Interviewer: The target is a DUF3293 domain-containing protein from Thiothrix: MMTSELLAAYHAAHYQVQDPQGAFTLRTDSPSPELAALLRTRGHNCAAFITACNPHSWPLSEAENASAQQQLAAELAQYGYTTIPAIGLDPAGEWQGEASFLVPGLDLENAKSLGEQYAQNAILWADAETAVPQLVVLAG

The starting design is a 74-residue minibinder: MFEILMRLANFLIRLLELSEEVAEGIRARIEARRDDPAFVEDQMRFLQRFRRLLRRFRKKPGSEEERFFDLFDD

Predicted structure:
């Protein structure tokens, strides 16, 4: 179960999408015109923001997180998804950031399943119609 | 330095309410690298930043948890 402190930290975080055509930032529960445009242009009806870094929200080394991210990226490519580099940031700068992916087309149930596979406490998910990222708390 | 790292790790394990299975895995991973000074220093830095992040969202100023947070501040 996620503690209230950790939940608050996830809601306060900035979720930056590092798209080569223009970076933009997602926030939980805030509509993103940039996300809506990206999904419309690429022909997708949803997106997930997920990571393999820091399972259980426990900080791992850069090398360990890079290895986990490579495994997630390979698995997503095997399923036919394109990934866009992304990073979860602490706006106050206390935390150096968590490498992530935006994954257009990854539906909610598959996004939850992958997040659980990589022992994540939460993912973000948005449908293209609203483009409002929702924090989806995982069973753990 | 390693002892301080483990005390900080155990504090955060307790604060995050991690299961004993997850907690033991974390401790074992840190213990396995106790003789790697670069790992210990990096892990200490990361956990201190994580502690400060969680402190910003704490529920009860003046609690026992806040006093323990203060032991890692100067």
């Amino acid at each position: 179960m996620m503690t209230s402190e950790l939940l608050a930290a996830y809601h306060a975080a900035h979720y930056q999408v590092q798209d080569p055509q223009g970076a933009f930032t997602l926030r939980t529960d805030s509509p993103s015109p940039e996300l809506a445009a990206l999904l419309r242009t690429r022909g997708h009806n949803c997106a997930a923001f997920i990571t393999a870094c820091n399972p259980h929200s426990w900080p791992l080394s850069e090398a360990e997180n890079a290895s986990a991210q490579q495994q997630l990226a390979a698995e997503l490519a095997q399923y036919g998804y394109t990934t866009i580099p992304a990073i979860g940031l602490d706006p106050a700068g206390e935390w150096q950031g968590e490498a992530s992916f935006l994954v257009p087309g990854l539906d909610l149930e598959n996004a939850k399943s992958l997040g659980e596979q990589y022992a994540q406490n939460a993912i973000l998910w948005a449908d293209a119609e609203t483009a409002v990222p929702q924090l989806v708390v995982l069973a753990g | 330095m390693f002892e301080i790292l483990m005390r900080l790790a155990n504090f955060l394990i307790r604060l995050l309410e991690l299961s004993e299975e997850v907690a033991e895995g974390i401790r074992a991973r840190i213990e396995a690298r106790r003789d790697d000074p670069a790992f210990v220093e990096d892990q200490m830095r990361f956990l201190q930043r994580f502690r400060r992040l969680l402190r910003r969202f704490r529920k009860k100023p003046g609690s026992e948890e806040e006093r323990f947070f203060d032991l890692f501040d100067d």

Where do they meet?

Designer: Largely around the target's loop residue W58, which binder residues A9, L12, I13, L16, I26 and L47 surround. The binder's third helix also covers target P59, the E5 to A12 helix and the D90 to Q96 loop. All the structures and binding effects here are computed predictions, with no laboratory measurement behind them.

Interviewer: Does E17→R/R29→N/Q43→L/R49→Y tend to improve or spoil binding?

Designer: It is predicted to spoil it. Originally, E17 touches target T3, R29 forms a salt bridge with target E64, Q43 hydrogen-bonds to the target's P59 backbone, and R49 meets target E94 and Q96. The variant has no reliable placement, and no single replacement can be blamed.

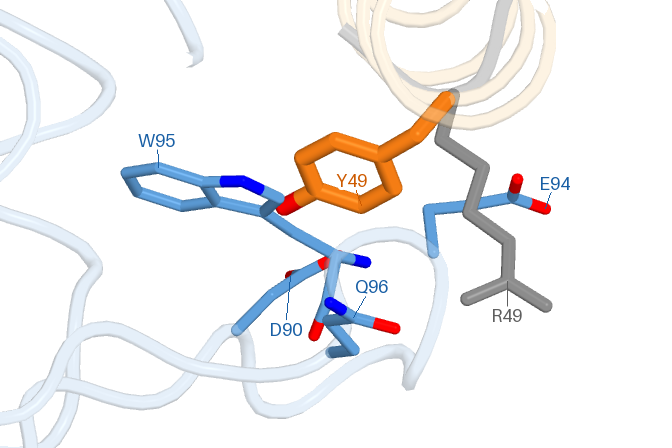
R49→Y overlaid on the earlier pose near target D90, E94, W95 and Q96, with the old side chain gray, the new orange and target residues blue. Throughout, dashed lines are the polar contacts of just the one model drawn; only those that persist from model to model count as bonds in the text.

Interviewer: Would K59→G make a stronger or weaker candidate?

Designer: Weaker, by prediction. This loop lysine only grazes target S4 and E5, and the variant's position is uncertain, so contacts explain little. Glycine may loosen the loop.

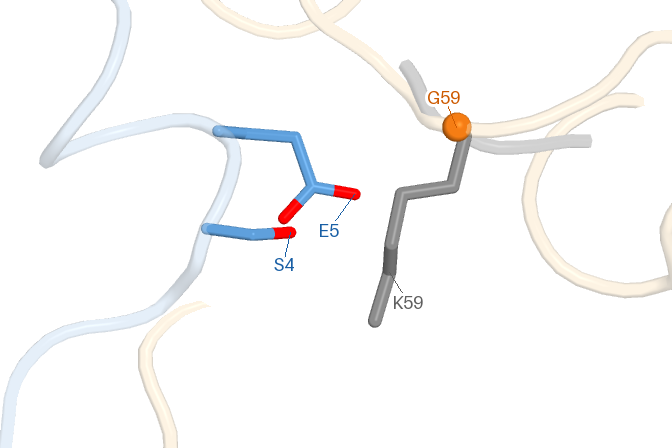
K59→G beside target S4 and E5.

Interviewer: Judge I30→R: does binding drop?

Designer: Yes, predicted binding drops. I30, in helix 2, lies at the fringe of target W58. The variant cannot be placed with confidence, but a long, charged side chain may fit poorly beside that nonpolar cluster.

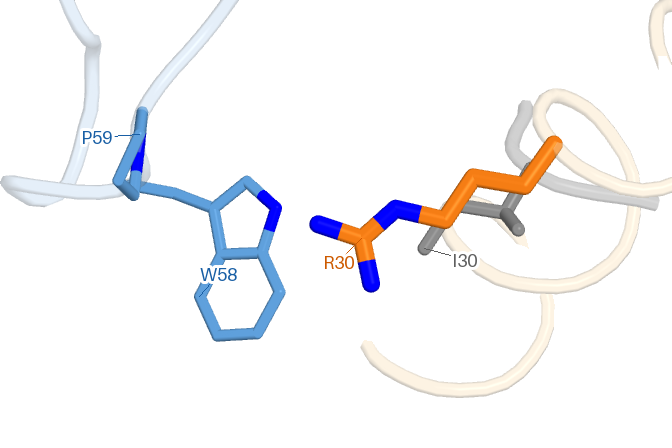
I30→R overlaid on the earlier pose, with target W58 and P59.

Interviewer: Does R29→V help or hurt?

Designer: It hurts computed binding and leaves the pose unsettled. Valine cannot make the salt bridge from helix 2 to target E64, a plausible cause.

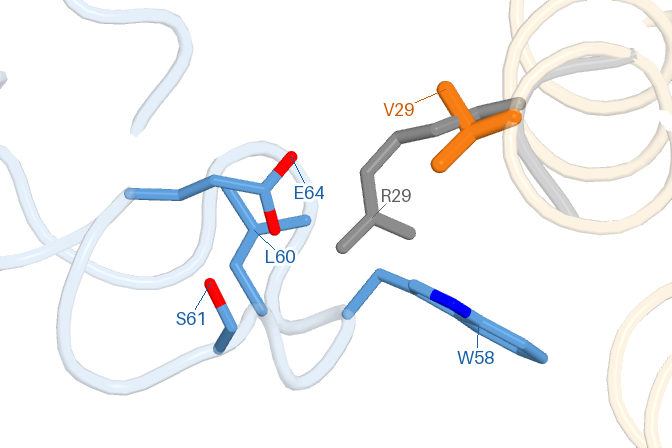
R29→V overlaid on the earlier pose, with target W58, L60, S61 and E64.

Interviewer: Is Q43→I stronger or weaker?

Designer: Weaker in the prediction, with no dependable pose. Isoleucine cannot hydrogen-bond from helix 3 to the target's P59 backbone, so the glutamine amide probably matters. The start remains the best design so far.

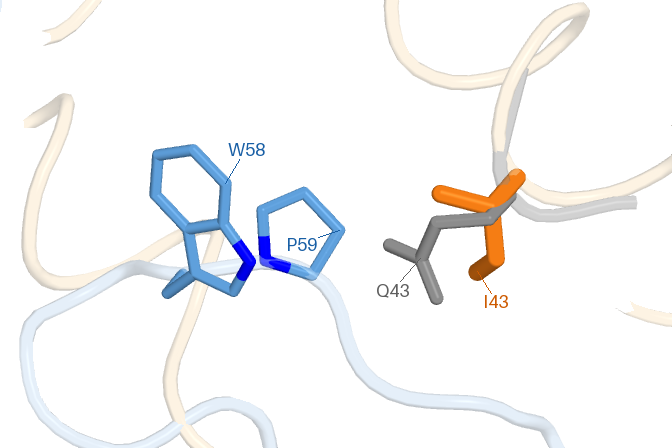
Q43→I overlaid on the earlier pose, with target W58 and P59.

Interviewer: Does binding fall with L16→M?

Designer: No, it is predicted to climb sharply. Leucine, in helix 1, contacts target L6 and W58, while methionine lies against S57 and W58. Binder L18 also gains contact with W58, though binder L53 loses target D90. The flexible, unbranched methionine may follow the target loop more closely. This replacement carries forward.

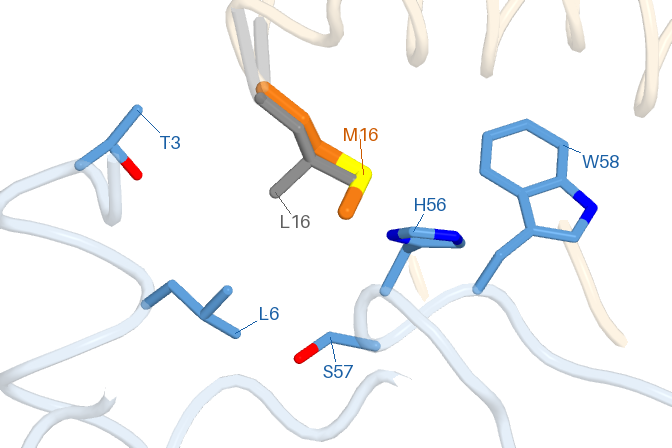
L16→M among target T3, L6, H56, S57 and W58.

Interviewer: On that background, does A9→L/L18→A/I26→T/F50→H improve binding or spoil it?

Designer: It badly spoils modelled binding, and no clear pose emerges. Binder A9, L18 and I26 all touch target W58, and F50 touches target L6 and P59. Changing size and polarity together probably disrupts this nonpolar surface, though the individual effects are inseparable.

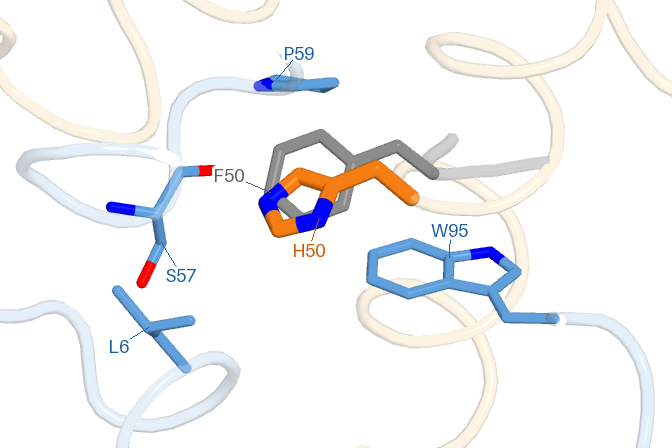
F50→H with target L6, S57, P59 and W95.

Interviewer: Would M16→T/V22→S/L47→V/L54→E be stronger or weaker?

Designer: Much weaker, as computed, with no trustworthy placement. In the best design so far, M16 meets target S57 and W58, V22 meets H56, L47 meets W58 and P59, and L54 meets L6. Each replacement is smaller or more polar, so together they may strip away that packing.

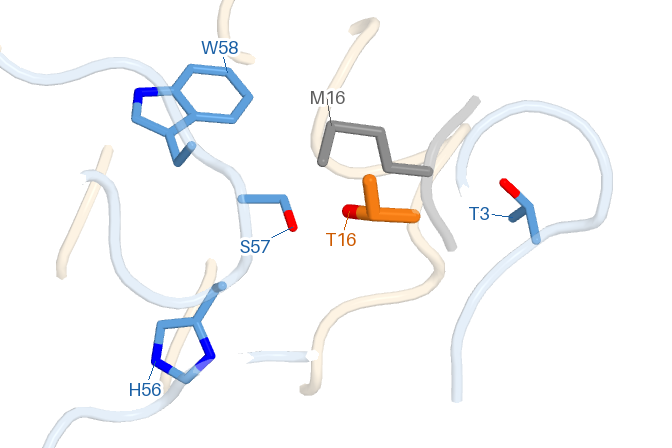
M16→T overlaid on the earlier pose, with target T3, H56, S57 and W58.

Interviewer: With M16 in place, does R29→V lower binding?

Designer: Yes, predicted binding drops steeply, and the pose is again unresolved. Here the arginine rests on target L60 as well as pairing with E64. The methionine apparently cannot make up for losing it.

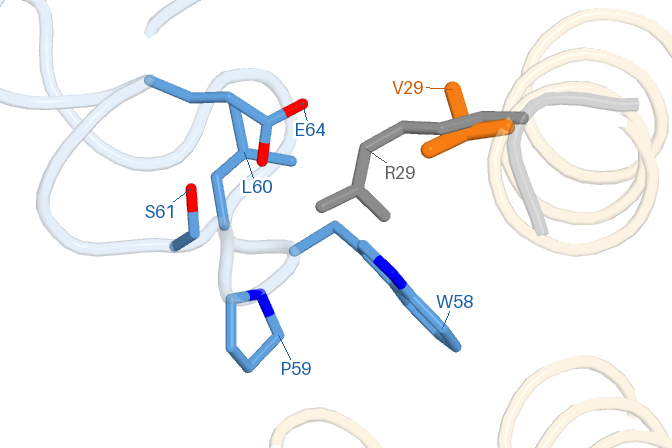
R29→V overlaid on the earlier pose, with target W58, P59, L60, S61 and E64.

Interviewer: Does F50→L tend to help or harm?

Designer: It helps predicted binding greatly. This helix 3 position trades target L6 and P59 for W95. Binder F46 gains target P59 and binder L54 gains target E5, while binder R56 loses target A92. A smaller nonpolar side chain may let the helix settle better. The best design so far now carries M16 and L50.

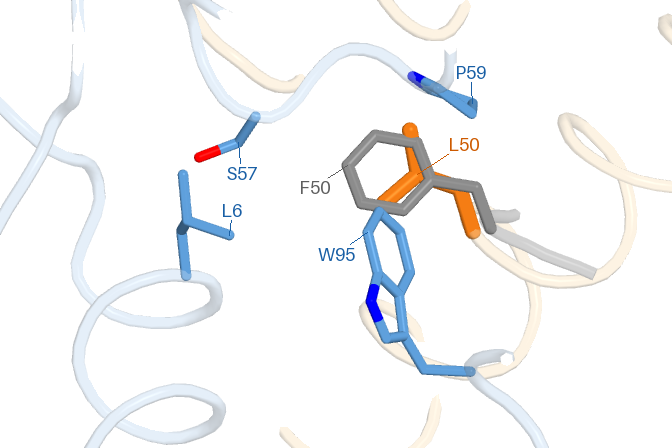
F50→L among target L6, S57, P59 and W95.

Interviewer: Is M16→Q a stronger or weaker candidate?

Designer: Far weaker, by prediction. Methionine sits against target S57 and W58, whereas glutamine only brushes them and nearby residues, although binder L50 gains contact with W58. The two side chains are similar in length, which suggests that polarity is the problem.

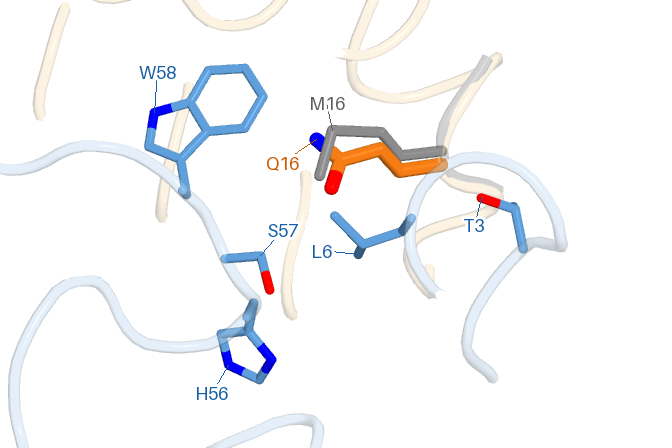
M16→Q with target T3, L6, H56, S57 and W58.

Interviewer: Judge L50→V: does binding drop?

Designer: Yes, computed binding drops a long way. Valine touches target P59 instead of W95. It may be too short to span the gap, so shrinking this position seems to pay only up to a point.

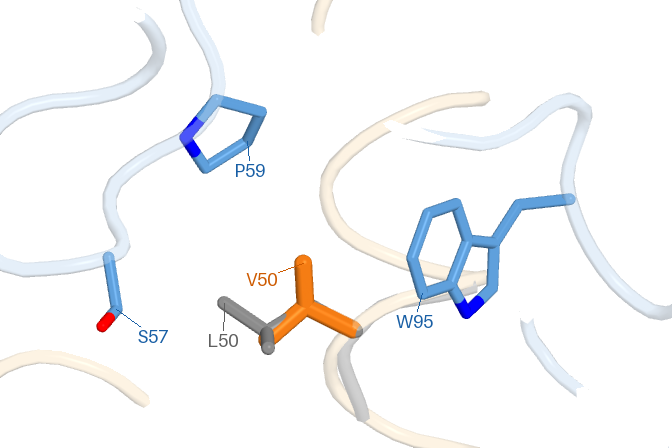
L50→V with target S57, P59 and W95.

Interviewer: Does R29→H/F46→A/R51→K/G62→P improve or spoil binding?

Designer: It is expected to improve it. H29 hydrogen-bonds to target E64, replacing arginine's salt bridge and its contact with target L60. Unlike valine, histidine still offers the glutamate a polar partner. A46, in helix 3, keeps touching target P59. Position 51 in that helix and loop position 62 have no consistent target contact before or after. The contacts don't explain the gain, and no replacement earns individual credit. All four carry forward.

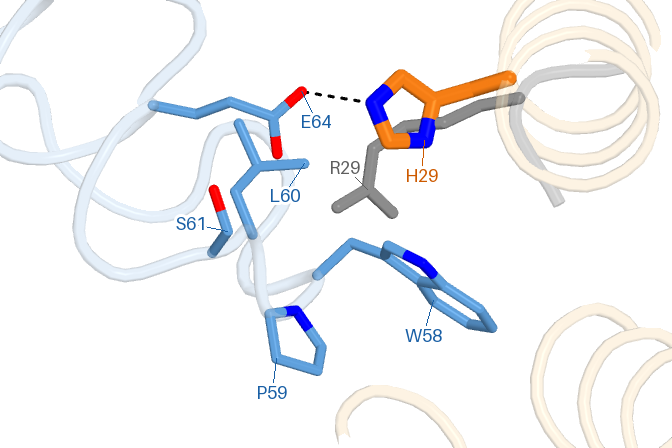
R29→H with target W58, P59, L60, S61 and E64.

Interviewer: Would L15→A be stronger or weaker?

Designer: Neither; it is predicted to be equivalent and isn't kept. Both side chains only skim target T3 from helix 1, so there seems little to lose.

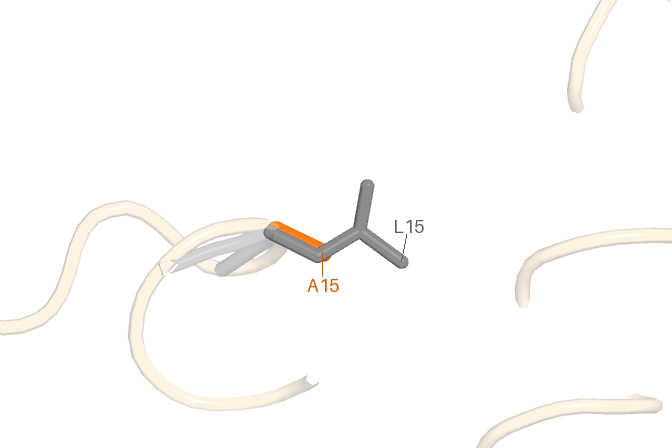
L15→A, with no target residue near enough to draw.

Interviewer: Does binding drop with E17→Q?

Designer: No, modelled binding holds steady. Either residue rests against target T3 from the binder's loop, suggesting that the charge is dispensable. E17 stays.

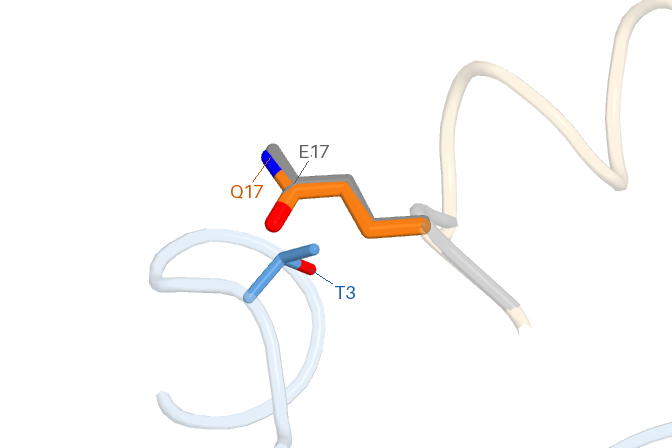
E17→Q beside target T3.

Interviewer: Does M16→H help or hurt?

Designer: It hurts predicted binding. Histidine hydrogen-bonds to the target's S57 backbone, but methionine's packing against S57 and W58 goes, as does binder L18's contact with W58. The new bond apparently doesn't repay those losses.

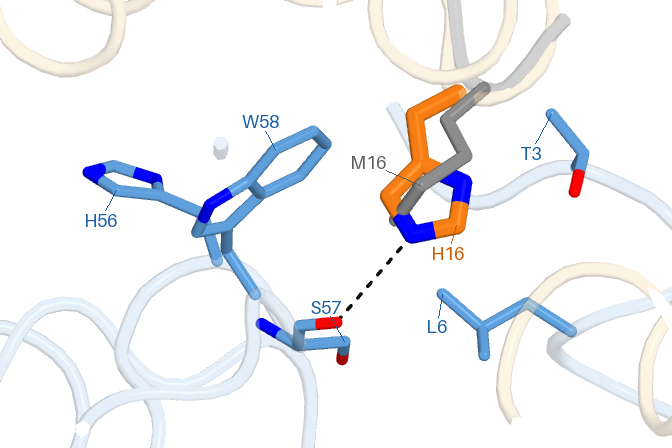
M16→H with target T3, L6, H56, S57 and W58.

Interviewer: Is M1→S stronger or weaker?

Designer: Neither, as computed. The binder's first residue makes no lasting target contact in either form, and methionine stays.

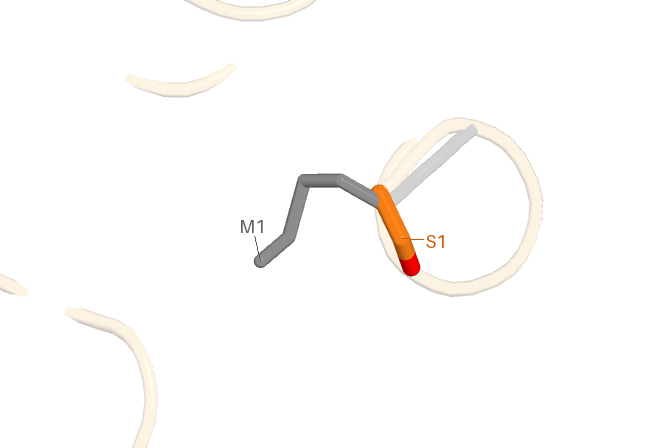
M1→S, with no target residue near enough to draw.

Interviewer: Which design is best overall?

Designer: The one carrying L16→M/R29→H/F46→A/F50→L/R51→K/G62→P, which has a confidently modelled interface and is predicted to bind far better than the start: MFEILMRLANFLIRLMELSEEVAEGIRAHIEARRDDPAFVEDQMRALQRLKRLLRRFRKKPPSEEERFFDLFDD

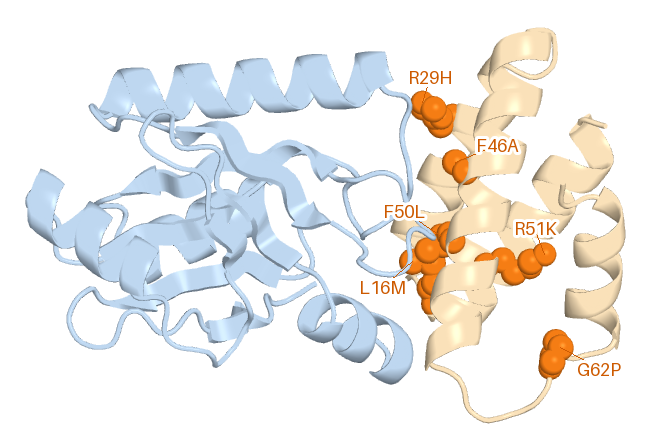
The final complex, with the target pale blue, the binder pale orange and side chains that differ from the start as orange spheres.

Interviewer: What does this target want from a binder?

Designer: The predictions favor a nonpolar pocket around target W58, built from binder A9, L12, I13, M16, L18, I26 and L47. Methionine is the best of the residues tried at 16. At 50, leucine beats both phenylalanine and valine, perhaps through overall fit, since its contact with target W95 is not evident in the final complex. Nonpolar L53, L54 and F57 cover the target's E5 to A12 helix.

Around that core, they favor polar partners: binder H29 and R33 for target E64, Q43 for the target's P59 backbone, and R52 and R56 for target E94 and D90, although no variant tests those three arginines.

They disfavor polar residues at 16, valine at 29 or 50, arginine at 30, isoleucine at 43, glycine at 59, and making several pocket residues smaller or more polar at once.